# A nanobody against a bacterial glyoxalase family protein

We begin with a 113-residue nanobody resting against the strands and neighbouring loops of a bacterial glyoxalase family protein. All the structures and binding outcomes here are computed, and none is measured.

The target: MLKKLWCNMMVADVNKAIEFYADVLGFQHVMSVPMGAEEVLFQHDRNKVLVYALIKNGDIELMLQEQKSLRENIPAFADSADISSSAVLYFEVDDLETLAARLKTQCEVVRDLHDTFYGMKEFYVKDLNGYVLGFAQPAAR

The starting nanobody: QVQLQESGGGLVQAGGSLRLSCAASGNIYGTDFMGWYRQAPGKEREFVAAIFPPGATFYADSVKGRFTISRDNAKNTVYLQMNSLKPEDTAVYYCASLLGGYWGQGTQVTVSS

Numbering runs sequentially along each chain, with no antibody scheme. The binder lays Phe33 of CDR1 and Phe52 and Phe58 of CDR2 across a largely hydrophobic surface that includes target Met31, Val33 and Tyr52. Its framework Phe47 lies against the target loop from Ala37 to Val40, while CDR3 contributes Leu98 and Leu99. Each variant is made from the best design so far, which we call the template.

## F52W/P53W

We first put tryptophan in place of binder Phe52, which touches target Met31, Val33 and Tyr52, and binder Pro53, which meets target Trp6 and Met63 and hydrogen-bonds through its backbone to target Tyr52. The result is a far poorer predicted binder, with no reliable placement. Two adjacent indole rings may be too bulky here.

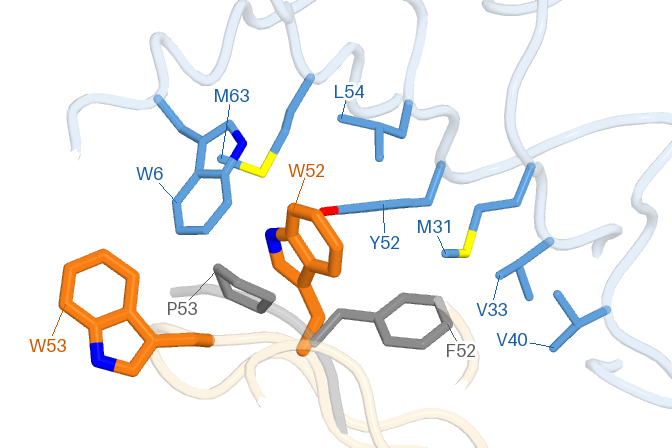
F52W/P53W laid onto the template's pose near target Trp6, Met31 and Tyr52, with old side chains gray, new ones orange and target residues blue. Each close-up shows one of several predicted models, with close polar atoms joined by dashes; some don't hold up in repeat predictions, and the text doesn't count them.

## F33M/F58W

Binder Phe33, against target Trp6, Met31, Tyr52 and Leu54, becomes methionine. Binder Phe58, against target Val33, Val51 and Tyr52, becomes tryptophan. The modelled interaction gets much weaker, and the pose is uncertain. Both replacements are hydrophobic, which suggests that shape matters too.

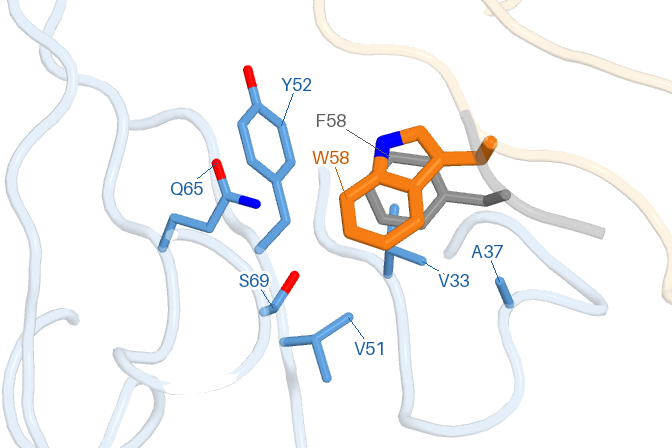
F58W beside target Val33, Val51 and Tyr52.

## F33Y/F58L

The same two binder rings, on either side of target Tyr52, now become tyrosine and leucine. This variant underperforms badly in silico and has no dependable pose. Burying a hydroxyl at 33 or losing the flat ring at 58 could each be costly.

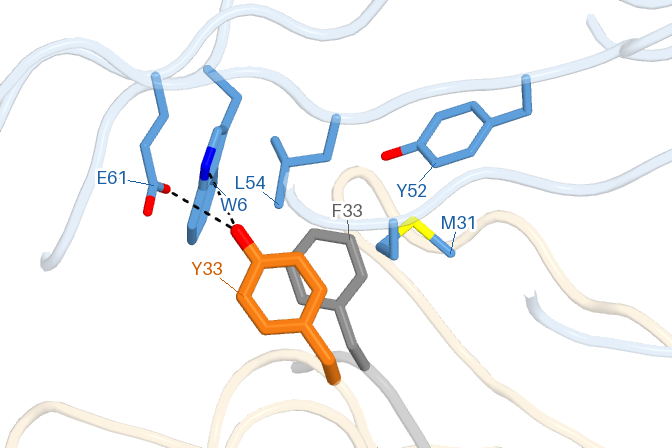
F33Y among target Trp6, Met31, Tyr52 and Leu54.

## D32R/P54K

Arginine replaces binder Asp32, which rests on target Trp6, and lysine replaces binder Pro54, which grazes target Asn8, Asn73 and Ile74. Predicted binding is much weaker. We have no trustworthy contacts to inspect, but long, positively charged side chains may be hard to accommodate here.

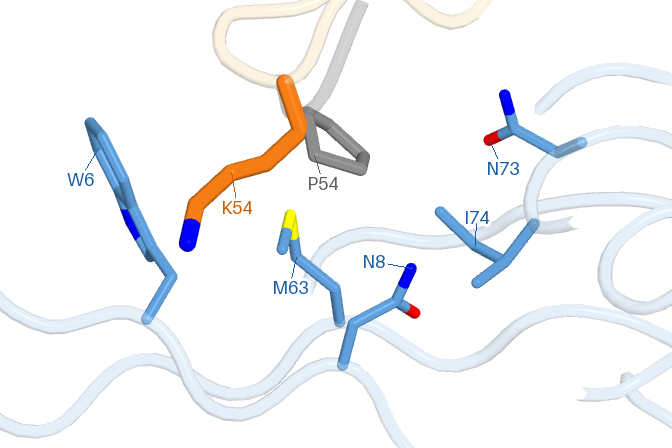
P54K laid onto the template's pose near target Asn8, Asn73 and Ile74.

## D32P/Y59I

Binder Asp32, on target Trp6, now becomes proline, while binder Tyr59, only brushing target Gly36 and Ala37, becomes isoleucine. This is a better predicted binder, and it becomes the template.

Both new residues keep their predecessors' contacts. Elsewhere, binder Pro54, Phe58 and Asp61 gain packing against target Leu70, Ala37 and Glu38 respectively, while binder Pro53 leaves target Trp6 and binder Leu99 leaves target Leu54. Proline may stiffen CDR1 and suit an indole neighbour better than a charge does, though we cannot separate the two swaps.

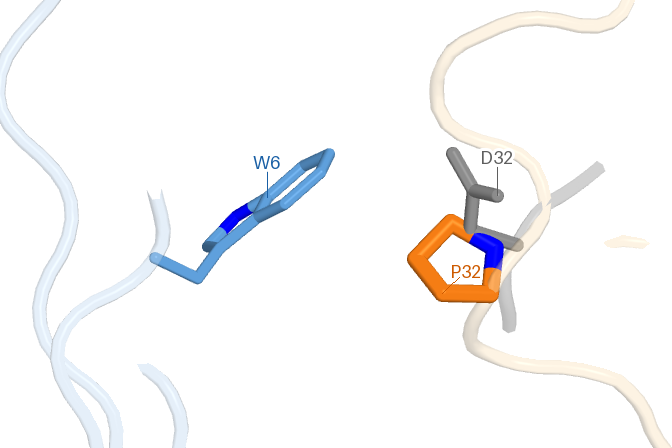
D32P beside target Trp6.

## P53L/P54M

Leucine replaces binder Pro53, which touches target Met63 and makes a backbone hydrogen bond to target Tyr52. Methionine replaces binder Pro54, now against target Leu70 and Ile74. The variant falls far below the template in silico, without a settled pose. Larger side chains replacing both prolines may distort the CDR2 turn.

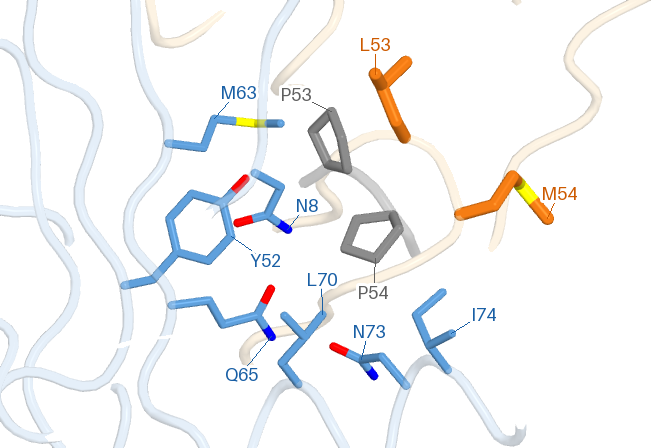
P53L/P54M laid onto the template's pose near target Tyr52, Met63, Leu70 and Ile74.

## F58H/L98N

Binder Phe58, on target Val33, Ala37, Val51 and Tyr52, becomes histidine. Binder Leu98, on target Met31, Val40 and Phe42, becomes asparagine. The modelled interaction weakens sharply, and no clear placement emerges. Polar groups probably make poor partners for these greasy patches.

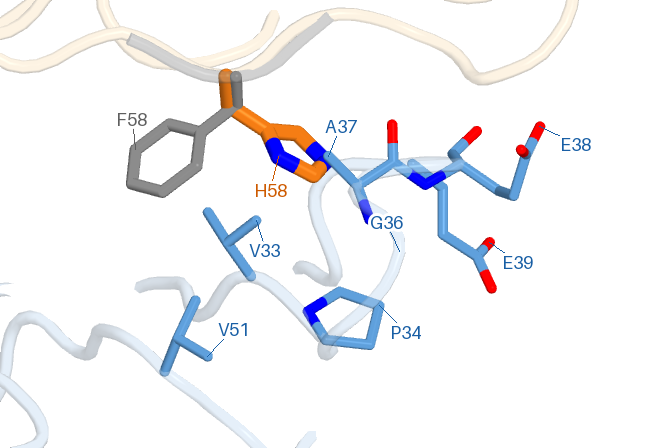
F58H laid onto the template's pose near target Val33, Ala37 and Val51.

## F33L/P54N

Next, leucine replaces binder Phe33, which in this template contacts target Met31, Tyr52, Leu54 and Met63. Asparagine replaces binder Pro54, beside target Leu70 and Ile74. We get a much poorer predicted binder whose position is unresolved. Either swap could take away useful nonpolar surface.

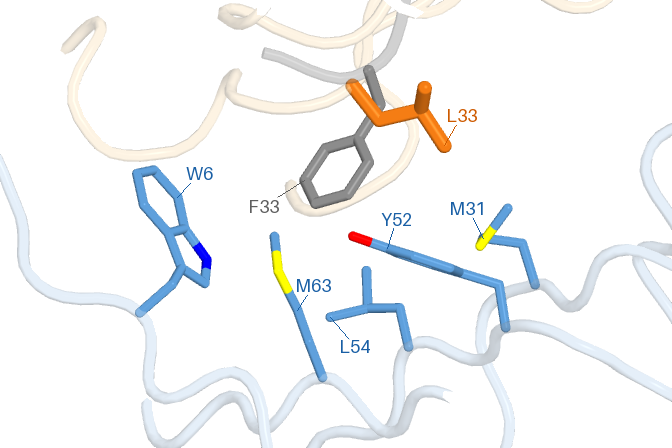
F33L among target Met31, Tyr52, Leu54 and Met63.

## F33I/A56L

Binder Phe33, on that same patch, becomes isoleucine, and binder Ala56, just reaching target Tyr52, Gln65 and Asn73, grows to leucine. In silico, the pair underperforms by a wide margin and yields no reliable pose. The lost ring is a plausible cause, although the leucine may contribute.

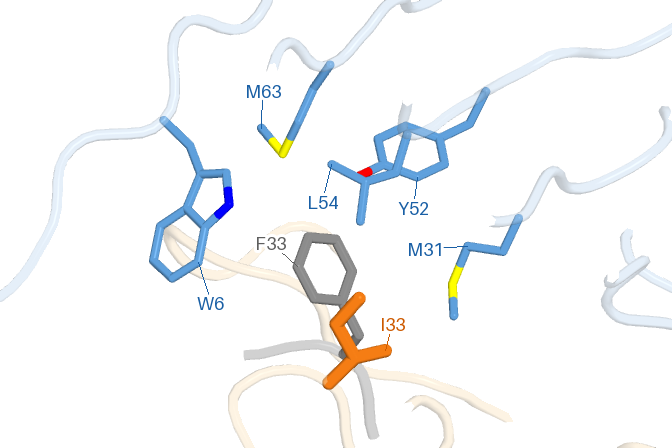
F33I among target Trp6, Met31, Tyr52 and Leu54.

## P54G/A56I

Glycine replaces binder Pro54, which lies on target Leu70 and Ile74, and isoleucine replaces binder Ala56, at the fringe of target Tyr52, Gln65 and Asn73. The modelled interaction gets stronger, so both swaps join the template.

Binder Gly54 only skims target Ile74, but binder Ile56 now presses against target Asn73 and Ile74. Binder Pro53 regains target Trp6, and binder Asp61 meets target Gly36. In exchange, binder Phe33 loses target Tyr52 and Met63, and binder Phe52 loses target Val40. Perhaps glycine gives the turn room to seat the larger isoleucine.

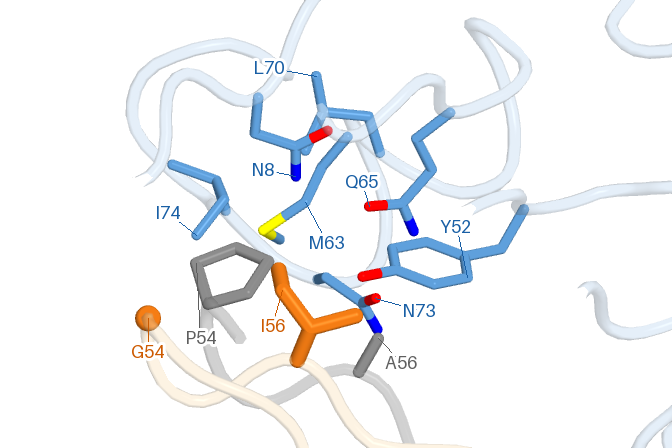
P54G/A56I near target Leu70, Asn73 and Ile74.

## P32F/I56E

Binder Pro32, on target Trp6, becomes phenylalanine, and binder Ile56, on target Asn73 and Ile74, becomes glutamate. Predicted binding is far weaker, with the pose left in doubt. Partly burying a carboxylate would be expensive, and CDR1 may also miss its proline.

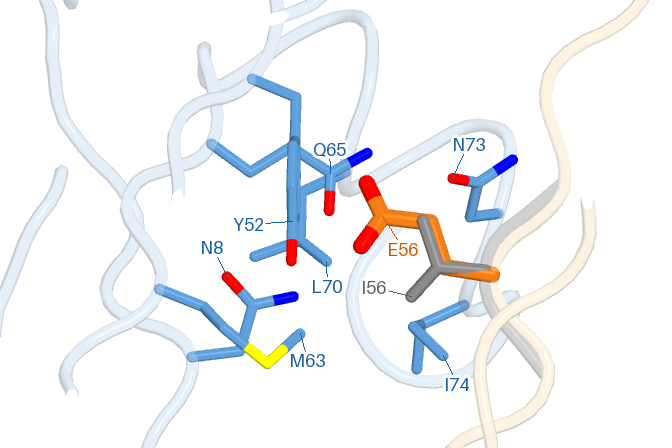
I56E laid onto the template's pose near target Gln65, Asn73 and Ile74.

## F52L/I56M

Here leucine replaces binder Phe52, on target Met31, Val33 and Tyr52, and methionine replaces binder Ile56, on target Asn73 and Ile74. The variant is a poorer predicted binder.

Binder Leu52 keeps only target Tyr52, and binder Met56 lies against target Tyr52 and Gln65 instead. A hydrogen bond appears between binder Tyr29 and target Lys4, but apparently does not make up for the lost packing.

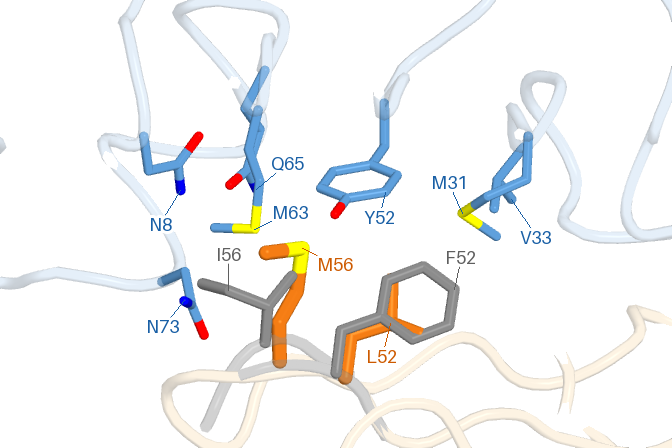
F52L/I56M near target Met31, Val33, Tyr52 and Gln65.

## F52W/T57S

Binder Phe52, on target Met31, Val33 and Tyr52, becomes tryptophan, while binder Thr57, lightly touching target Asn73, becomes serine. The modelled interaction is much weaker.

Binder Trp52 keeps target Met31 and Tyr52, even hydrogen-bonding to the latter, but loses target Val33. Binder Ser57 still grazes target Asn73. Binder Ile56 and Leu98 come away from target Ile74 and Phe42 respectively, so the larger ring may be wedging the surfaces apart.

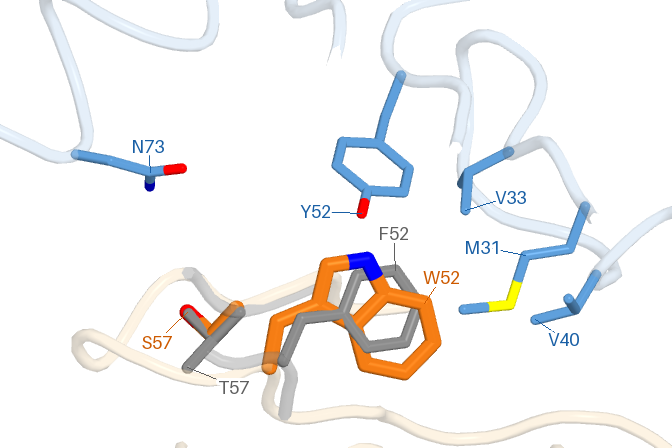
F52W/T57S near target Met31, Val33, Tyr52 and Asn73.

## G54K/F58Y

Lysine replaces binder Gly54, which skims target Ile74, and tyrosine replaces binder Phe58, on target Val33, Val51 and Tyr52. This pair underperforms heavily in silico and cannot be placed with confidence. The lysine may crowd the turn, or the hydroxyl may lack a partner.

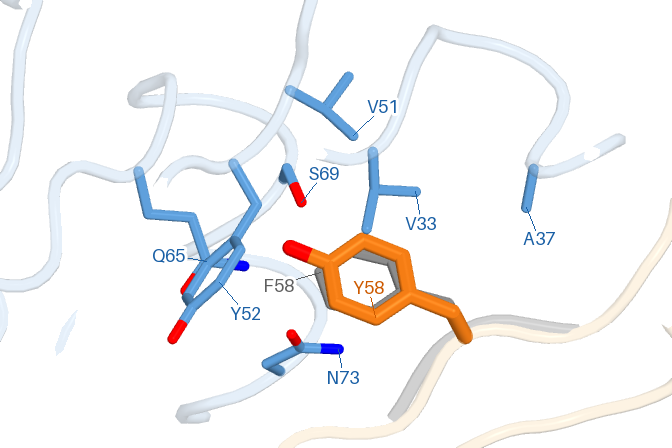
F58Y laid onto the template's pose near target Val33, Val51 and Tyr52.

## F33Q/L99P

Binder Phe33, now on target Trp6, Met31 and Leu54, becomes glutamine. Binder Leu99, on target Met31 and Leu54 in this template, becomes proline. Together they give a far poorer predicted binder.

Binder Gln33 retains only target Met31, binder Pro99 touches target Met31 and Phe42, and binder Pro53 picks up target Met63. Neither new residue covers target Leu54, which may account for part of the loss.

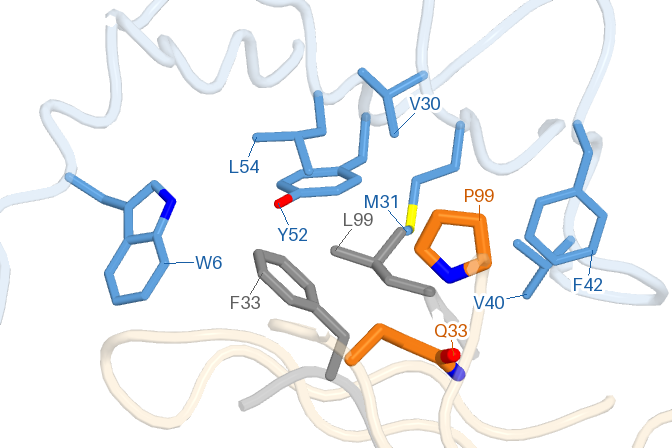
F33Q/L99P near target Trp6, Met31, Phe42 and Leu54.

## I28A/T57Y

Alanine replaces binder Ile28, which has no consistent target contact, and tyrosine replaces binder Thr57, at the edge of target Asn73. The variant outperforms the template in silico and takes its place.

Binder Tyr57 lies against target Asn73 and forms a backbone hydrogen bond with it. Binder Ile56 adds target Tyr52 and Gln65, and binder Asp61 gains a backbone hydrogen bond to target Glu38. Binder Ala28 still has no steady partner, so the contacts point toward the tyrosine, but neither swap is tested alone.

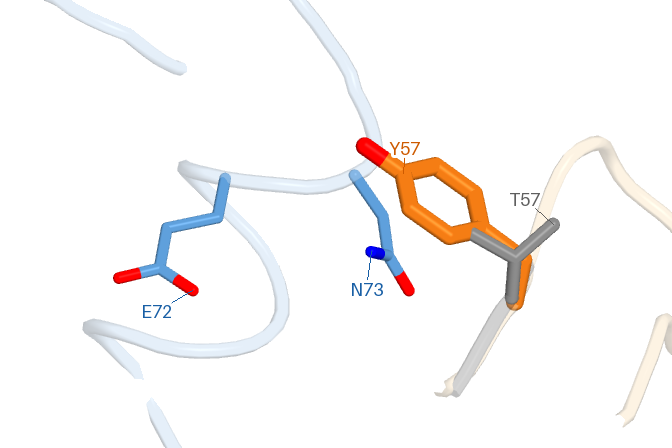
T57Y beside target Glu72 and Asn73.

## F33L/F52M

Binder Phe33, on target Trp6, Met31 and Leu54, becomes leucine, and binder Phe52, on target Met31, Val33 and Tyr52, becomes methionine. The modelled interaction gets weaker, so the template stays.

Binder Leu33 holds only target Met31, and binder Met52 loses target Val33. Binder Pro53 gains target Met63, but binder Leu98 leaves target Phe42. These side chains seem unable to span what the rings cover.

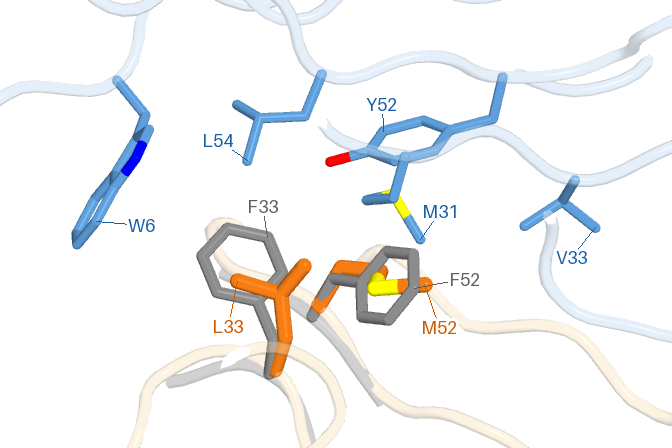
F33L/F52M near target Trp6, Met31, Val33 and Tyr52.

## What this target wants from a binder

The best design carries I28A/D32P/P54G/A56I/T57Y/Y59I. It is a far better predicted binder than the start, and its interface is modelled with confidence.

Its sequence: QVQLQESGGGLVQAGGSLRLSCAASGNAYGTPFMGWYRQAPGKEREFVAAIFPGGIYFIADSVKGRFTISRDNAKNTVYLQMNSLKPEDTAVYYCASLLGGYWGQGTQVTVSS

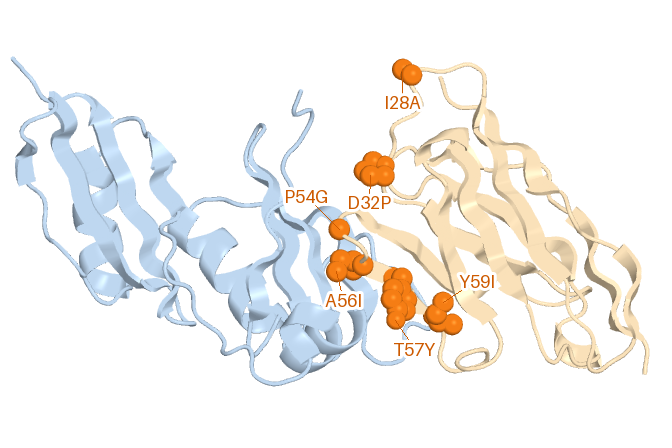
The whole final complex, with the target pale blue, the binder pale orange and the side chains that differ from the start as orange spheres.

The predictions favor keeping phenylalanine at binder positions 33, 52 and 58, over target Trp6, Met31, Val33, Val51, Tyr52 and Leu54. Every variant that alters one of these rings underperforms in silico, although each carries a second swap. Around them, the best design retains binder Pro53 on target Trp6, and binder Leu98 and Leu99 on target Phe42 and Met31 respectively. The binder's framework residues Phe47, Asp61 and Ser62, never varied, hold the loop around target Glu38, despite the aspartate's like charge.

The predicted gains come in pairs of swaps at the rim of this core. They favor a binder with proline at 32 beside target Trp6, glycine at 54 together with isoleucine at 56 near target Ile74, and tyrosine at 57 against target Asn73. They argue against long or charged side chains at binder positions 32 and 54, a charge at 56, and anything bulkier, slimmer or more polar in place of the three central phenylalanines.